A minibinder against elongation factor P

The chemical problem at this site is a patch of beta strands where oily side chains sit among charged ones. A binder has to match the backbone hydrogen bonds and cover the hydrophobic surface without stranding a charge. The target was elongation factor P, a translation factor, from fabid plants.

Target sequence: MCTDRNGTIVLMDVKTFDQLEVSQELFGKDAKYLQGEMRVIVRLYDDIPLSASVPKRVTCIVKEAQDPMKGVPAPPKDKKVVLENGLTVEVPMFVVPGDAVVINTETDSYIERAKA

Starting 65-residue minibinder: QRHLYSRNRRGFAPFYILMPDNPAFRAEINAVIAEPAERLGPEEKMRRIEAIFEKYRERARAARQ

The two are predicted to dock like this:
């Protein structure tokens, strides 16, 4: 919902309100975390974007999860889920599809369930 | 190589907000930005922009219901 038609995103400077169009590739591996309204850091040299960073903690939505109702007598303490951005993470068994979870973007790992 | 926040350029804003790809949202934001500075100072513009973000956030939350 934040990426436009060509993988281009529009950013607004919070102080000047200047708008900047950049490729999501500027974020490298972290492009998967991009969301609308997200605050990001863009590093510029002579008004040329060189790199960009996402927040260290980002809320993502669980898309798919292992089915805990399979009848296993002693289920694992953690399970793998796939987030809507495609990332697979290990989460507690109580996390279900549709849940919002907070991810550490530096380690690509689950921190906690997000508060609604 | 070079420090991105060096003093070789005018004021540097390290933070940007990613704009949703929503024409109505973008139109509302642009209308606030277009107000002359003597009518709306930067603090008031940001306050109005934050209100627009909140309005669309509420719409998104209601749609998940």
């Amino acid at each position: 919902m934040c990426t436009d038609r060509n993988g281009t995103i529009v950013l607004m400077d919070v102080k000047t309100f200047d708008q900047l169009e950049v490729s999501q590739e500027l974020f490298g591996k972290d492009a998967k975390y991009l969301q609308g309204e997200m605050r990001v850091i863009v590093r510029l040299y002579d008004d040329i974007p060189l790199s960009a960073s996402v927040p260290k903690r980002v809320t993502c939505i669980v898309k798919e999860a292992q089915d805990p109702m399979k009848g296993v007598p002693a289920p694992p303490k953690d399970k793998k889920v796939v987030l809507e951005n495609g990332l697979t993470v290990e989460v507690p068994m109580f996390v279900v599809p549709g849940d919002a979870v907070v991810i550490n973007t530096e380690t690509d790992s689950y921190i906690e369930r997000a508060k609604a | 190589q070079r420090h991105l926040y060096s003093r070789n350029r005018r004021g540097f804003a390290p933070f940007y907000i990613l704009m949703p790809d929503n024409p109505a949202f973008r139109a509302e934001i642009n209308a606030v930005i277009a107000e002359p500075a003597e009518r709306l100072g930067p603090e008031e513009k940001m306050r109005r922009i934050e209100a627009i973000f909140e309005k669309y956030r509420e719409r998104a939350r209601a749609a998940r219901q």

Nothing was measured in a lab: every structure and outcome here was computed. The starting binder laid its strand against the target's strands, while its two helices reached the target's Phe17. Each trial changed the baseline, meaning the best design up to that point.

1. P42R was predicted to leave binding unchanged. In the binder's second helix, Pro42 had only grazed the target's Phe17. Arginine rested against Phe17 and Lys15 and hydrogen-bonded to the Lys15 backbone, but the binder's Phe15 lost touch with the target's Val14. Gain and loss may have cancelled, and the baseline stayed.

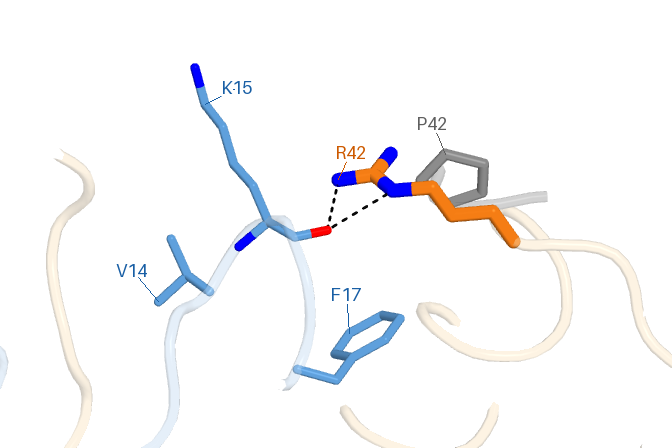
P42R near the target's Val14, Lys15 and Phe17, with the old side chain gray, the new one orange and target residues blue. Dashes in these pictures mark polar contacts in a single prediction; some don't hold up in repeat predictions, and the text doesn't count them.

2. The predicted affinity with P14A far exceeded the baseline's. Pro14, in the binder's strand, had merely brushed the target's Val40, Ile41 and Val42. Alanine contacted the target's Val14 and made a backbone hydrogen bond with it. Proline lacks an amide hydrogen, so replacing it probably freed the strand to pair better. That bond had belonged to the binder's Phe15, suggesting the strand had slid by one residue. P14A was carried forward.

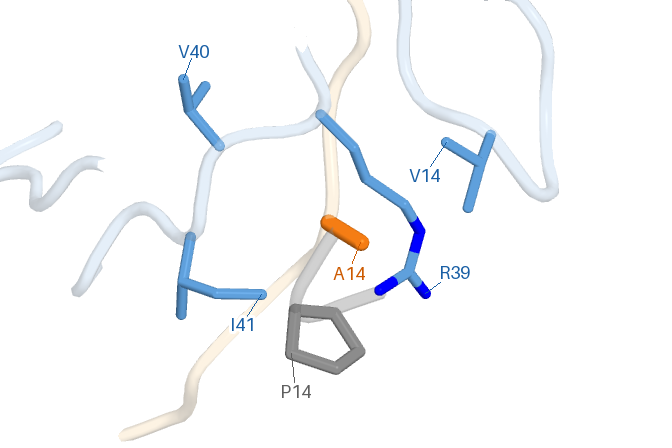
P14A with the target's Val14, Arg39, Val40 and Ile41.

3. With I17Y, the binder was expected to bind less readily. Its strand residue Ile17 had nestled among the target's Leu11, Leu34, Met38 and Val40, pairing with the backbone of Glu37 and Met38. Tyrosine instead paired with the target's Met12 and lay against Val14 and Arg39. The ring was probably too bulky for the old spot, and the change was dropped.

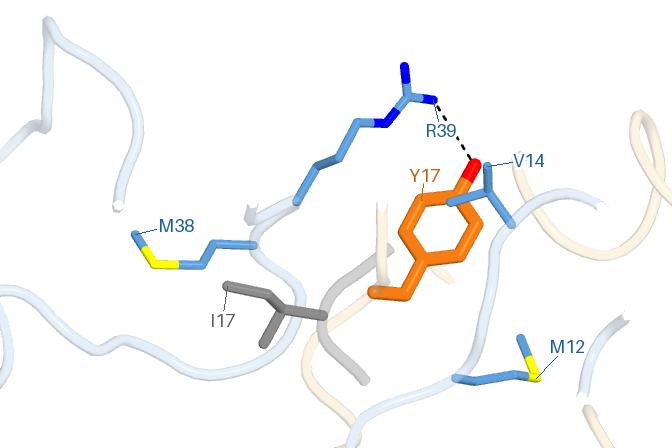
I17Y with the target's Met12, Val14, Met38 and Arg39, the old binder overlaid on the new pose.

4. I49S/R64N was predicted to weaken binding sharply and was discarded. In the second helix, Ile49 had covered the target's Met12 and Phe17, and Arg64 had formed a salt bridge with the target's Glu84. The variant could not be placed reliably. Losing hydrophobic cover is a plausible cause, but the two changes cannot be separated.

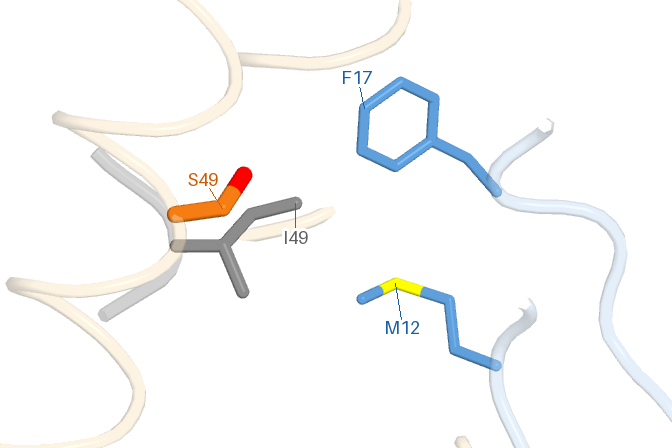
I49S by the target's Met12 and Phe17, the variant overlaid on the earlier pose.

5. The computed affinity with N30H trailed the baseline's. Asn30, in the first helix, had hydrogen-bonded to the target's Gln19, whereas histidine found no lasting partner. Its ring probably could not reproduce the geometry of the smaller side chain, so asparagine stayed.

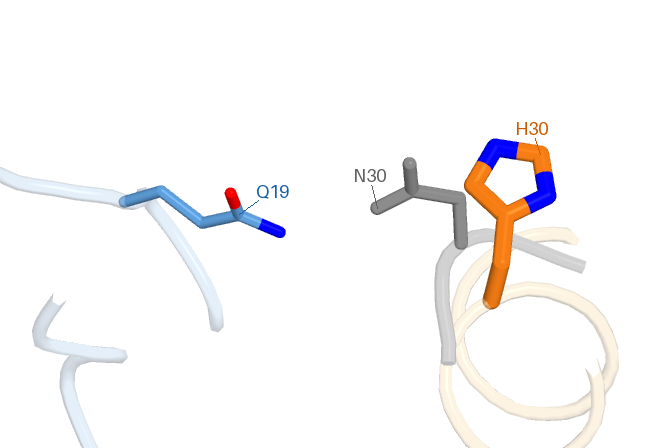
N30H and the target's Gln19.

6. With N8T/F53K, the binder was expected to bind far less readily. Loop residue Asn8 had skimmed the target's Asp46, and Phe53 in the second helix had leaned on the target's Glu37. Lysine might seem a natural partner for glutamate, but no trustworthy complex emerged. Neither change could be blamed alone, and neither was kept.

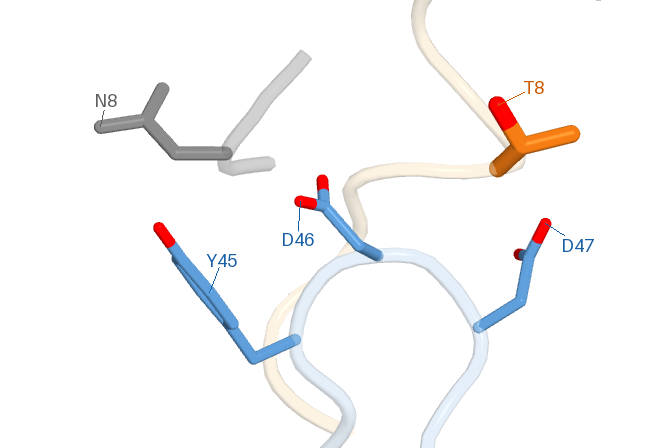
N8T near the target's Tyr45, Asp46 and Asp47, the variant overlaid on the earlier pose.

7. R10W was predicted to make no real difference to binding. In the binder's loop, Arg10 had touched the target's Tyr45, and tryptophan spread across Arg43, Tyr45 and Leu50. The contacts do not explain why the wider coverage earned nothing. The baseline stood.

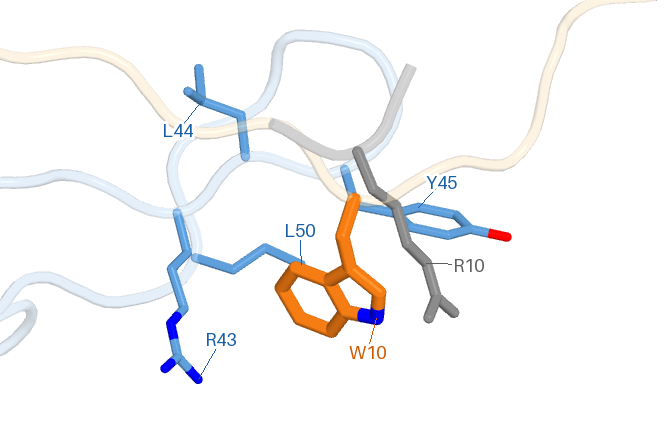
R10W with the target's Arg43, Leu44, Tyr45 and Leu50.

8. The modelled affinity with I33Q/F53Y fell far below the baseline's. Ile33, in the first helix, had sat against the target's Phe17, and Phe53 against the target's Glu37. The variant's placement was too uncertain to read contacts from. Both changes added polarity, which may have upset hydrophobic packing, though their separate effects are unknown. Both were dropped.

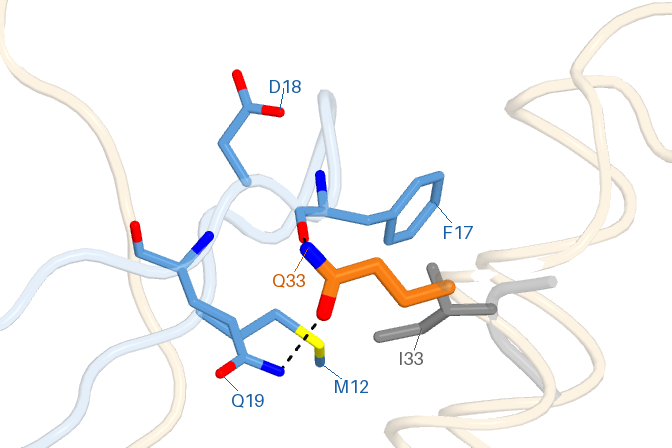
I33Q near the target's Met12, Phe17, Asp18 and Gln19.

9. With N8S/F25L, the binder was expected to bind more readily. Serine gave up Asn8's faint contact with the target's Asp46. In the first helix, leucine reached the target's Glu37, while Phe25 had made no consistent contact. The binder's Tyr16 also gained the target's Met38, and its Arg57 traded a salt bridge with Glu37 for a hydrogen bond to that residue's backbone. The helices may have settled differently, but the credit belongs to the pair, which entered the baseline together.

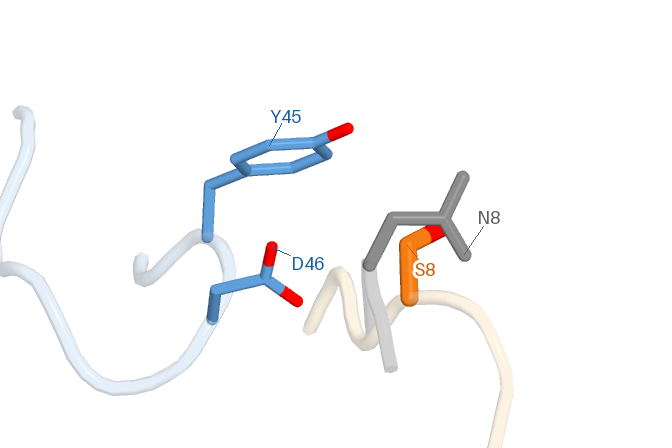
N8S near the target's Tyr45 and Asp46.

10. D21R was predicted to weaken binding. In the loop after the binder's strand, neither aspartate nor arginine held a persistent contact with the target, so the contacts leave this unexplained. Asp21 was retained.

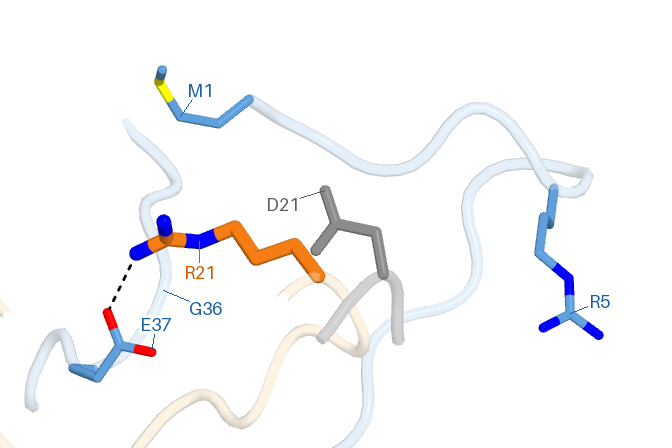
D21R with the target's Met1, Arg5, Gly36 and Glu37.

11. The computed affinity with I17P was lower than the baseline's. Proline still touched the target's Met38 and Val40 and picked up Leu11, but lost Ile9, Leu34, Gln35 and Gly36, along with the backbone bonds to Glu37 and Met38. Together with the tyrosine result, this suggested that the position needed both a fitting side chain and an ordinary strand backbone. Ile17 stayed.

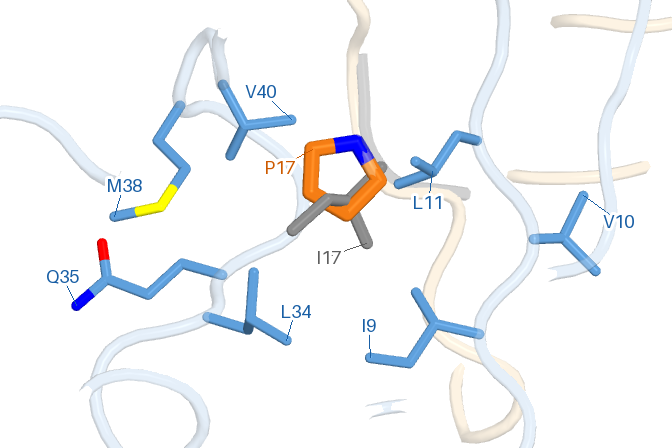
I17P among the target's Ile9, Val10, Leu11, Leu34, Gln35, Met38 and Val40.

12. With R7H, the binder was expected to bind as before. Loop residue Arg7 had no stable partner on the target, and histidine only brushed Asp46. The position seemed peripheral, and the change was not adopted.

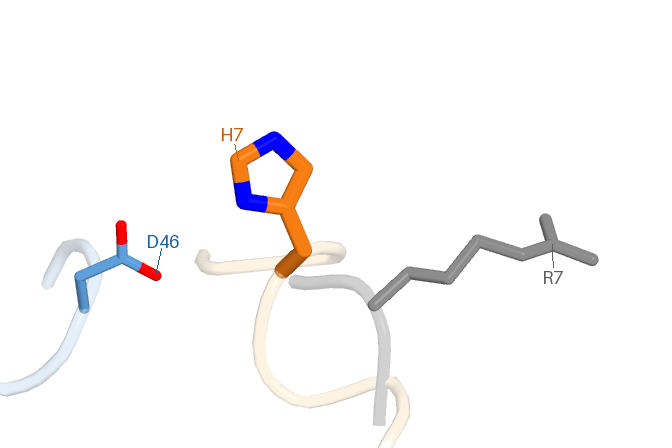
R7H and the target's Asp46.

13. F15E was predicted to strengthen binding. In the binder's strand, Phe15 had lain against the target's Leu11, Met12, Asp13, Leu20 and Val42, pairing with the Val40 backbone. The pose now shifted: glutamate paired with the target's Val14 backbone, touched Val14 and Ile41, and formed a salt bridge with Arg39. The binder's Ala14 paired with the target's Val42, and Tyr16 occupied the old phenylalanine site. The charge probably steered the strand back to its starting alignment, now without the proline. F15E was carried forward.

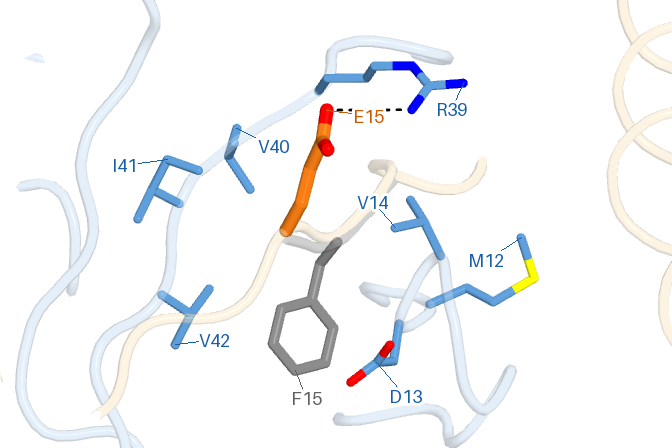
F15E with the target's Met12, Asp13, Val14, Arg39, Val40, Ile41 and Val42.

14. The predicted affinity with F12E about equalled the baseline's. Glutamate lost Phe12's side-chain contact with the target's Leu44 but kept the backbone hydrogen bond to it. The main chain apparently mattered more at this end of the binder's strand. The baseline was unchanged.

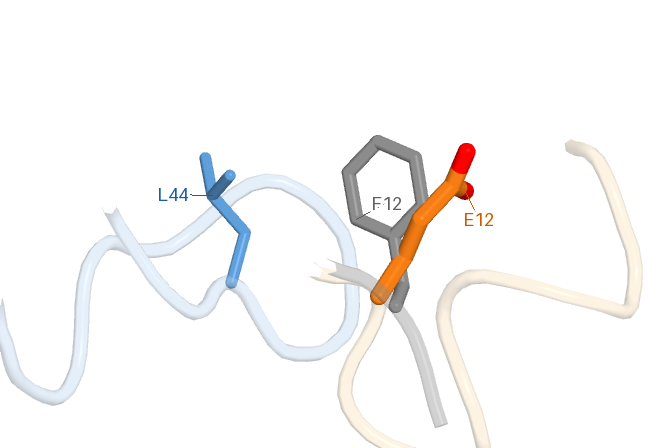
F12E and the target's Leu44.

15. With N30D, the binder was expected to bind about as readily. Aspartate is nearly the same shape as asparagine and, unlike histidine, preserved the hydrogen bond to the target's Gln19. That bond seemed to count for more than charge, and Asn30 remained.

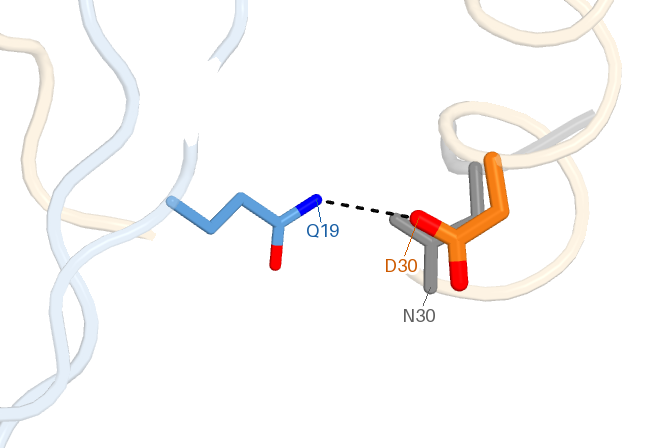
N30D and the target's Gln19.

16. F53P was predicted to weaken binding greatly and was rejected. Proline still touched the target's Glu37, as phenylalanine had, but the binder's Ile17 lost the target's Arg39, and its Pro20 lost Gly36 and Glu37. Removing the ring and putting proline within a helix probably disturbed the support for the strand.

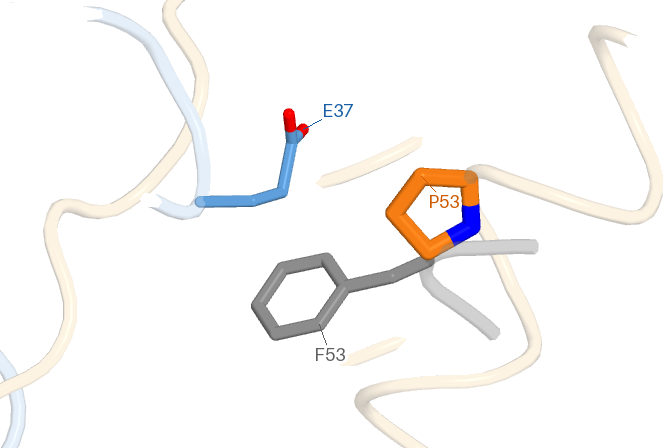
F53P and the target's Glu37.

17. The modelled affinity with L18E fell short of the baseline's. Strand residue Leu18 had fitted against the target's Leu11, Leu34 and Gln35. Glutamate kept Leu11 and the backbone pairing with Glu37 and Met38, and hydrogen-bonded to the Gln35 backbone, but lost Leu34. A charge in this oily spot probably cost more than the new bond returned, so leucine stayed.

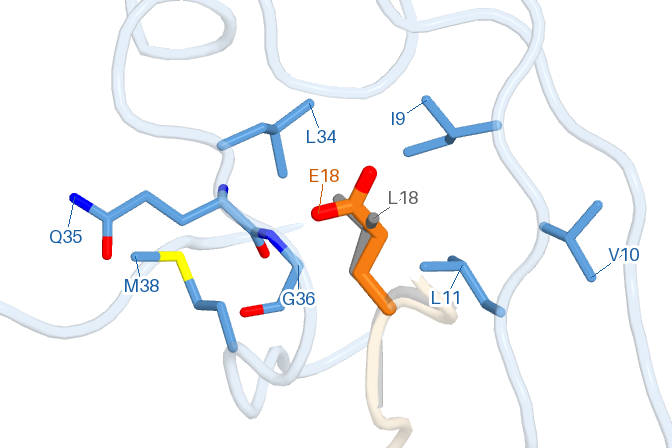
L18E among the target's Ile9, Val10, Leu11, Leu34, Gln35, Gly36 and Met38.

The best design overall carried N8S/P14A/F15E/F25L. Its interface was modelled with confidence, and its predicted binding was far better than at the start.

Final sequence: QRHLYSRSRRGFAAEYILMPDNPALRAEINAVIAEPAERLGPEEKMRRIEAIFEKYRERARAARQ

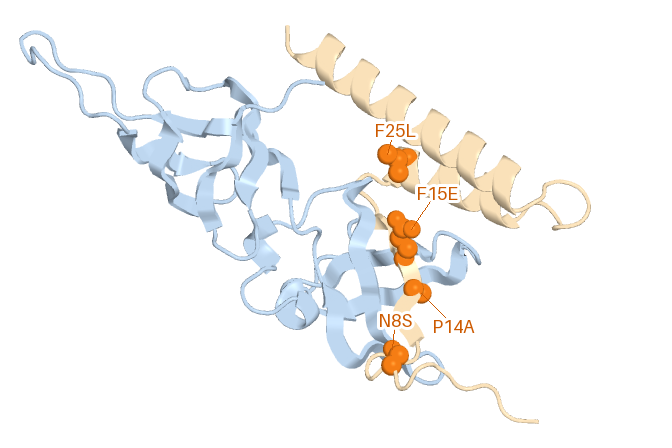
The final complex, with the target pale blue, the binder pale orange and the changed side chains as orange spheres.

For this target, the predictions favor a binder strand that pairs with backbone on both sides: Val10, Met12 and Val14 on one, and Glu37, Met38, Val40, Val42 and Leu44 on the other. On the binder, they favor alanine over proline at 14, glutamate at 15 facing the target's Arg39, and hydrophobic side chains at 16 to 18. Behind the strand, the favored arrangement has Ile33 and Ile49 covering the target's Met12 and Phe17 (though neither was changed alone), Phe53 beside the target's Glu37, and asparagine or aspartate at 30 reaching the target's Gln19.

Binder positions 7, 10, 12 and 42 tolerated the substitutions tried. The predictions argue against proline at 14, 17 or 53, tyrosine at 17, glutamate at 18, arginine at 21 and histidine at 30. They also counsel caution with polar replacements for the hydrophobic helix residues that face the target.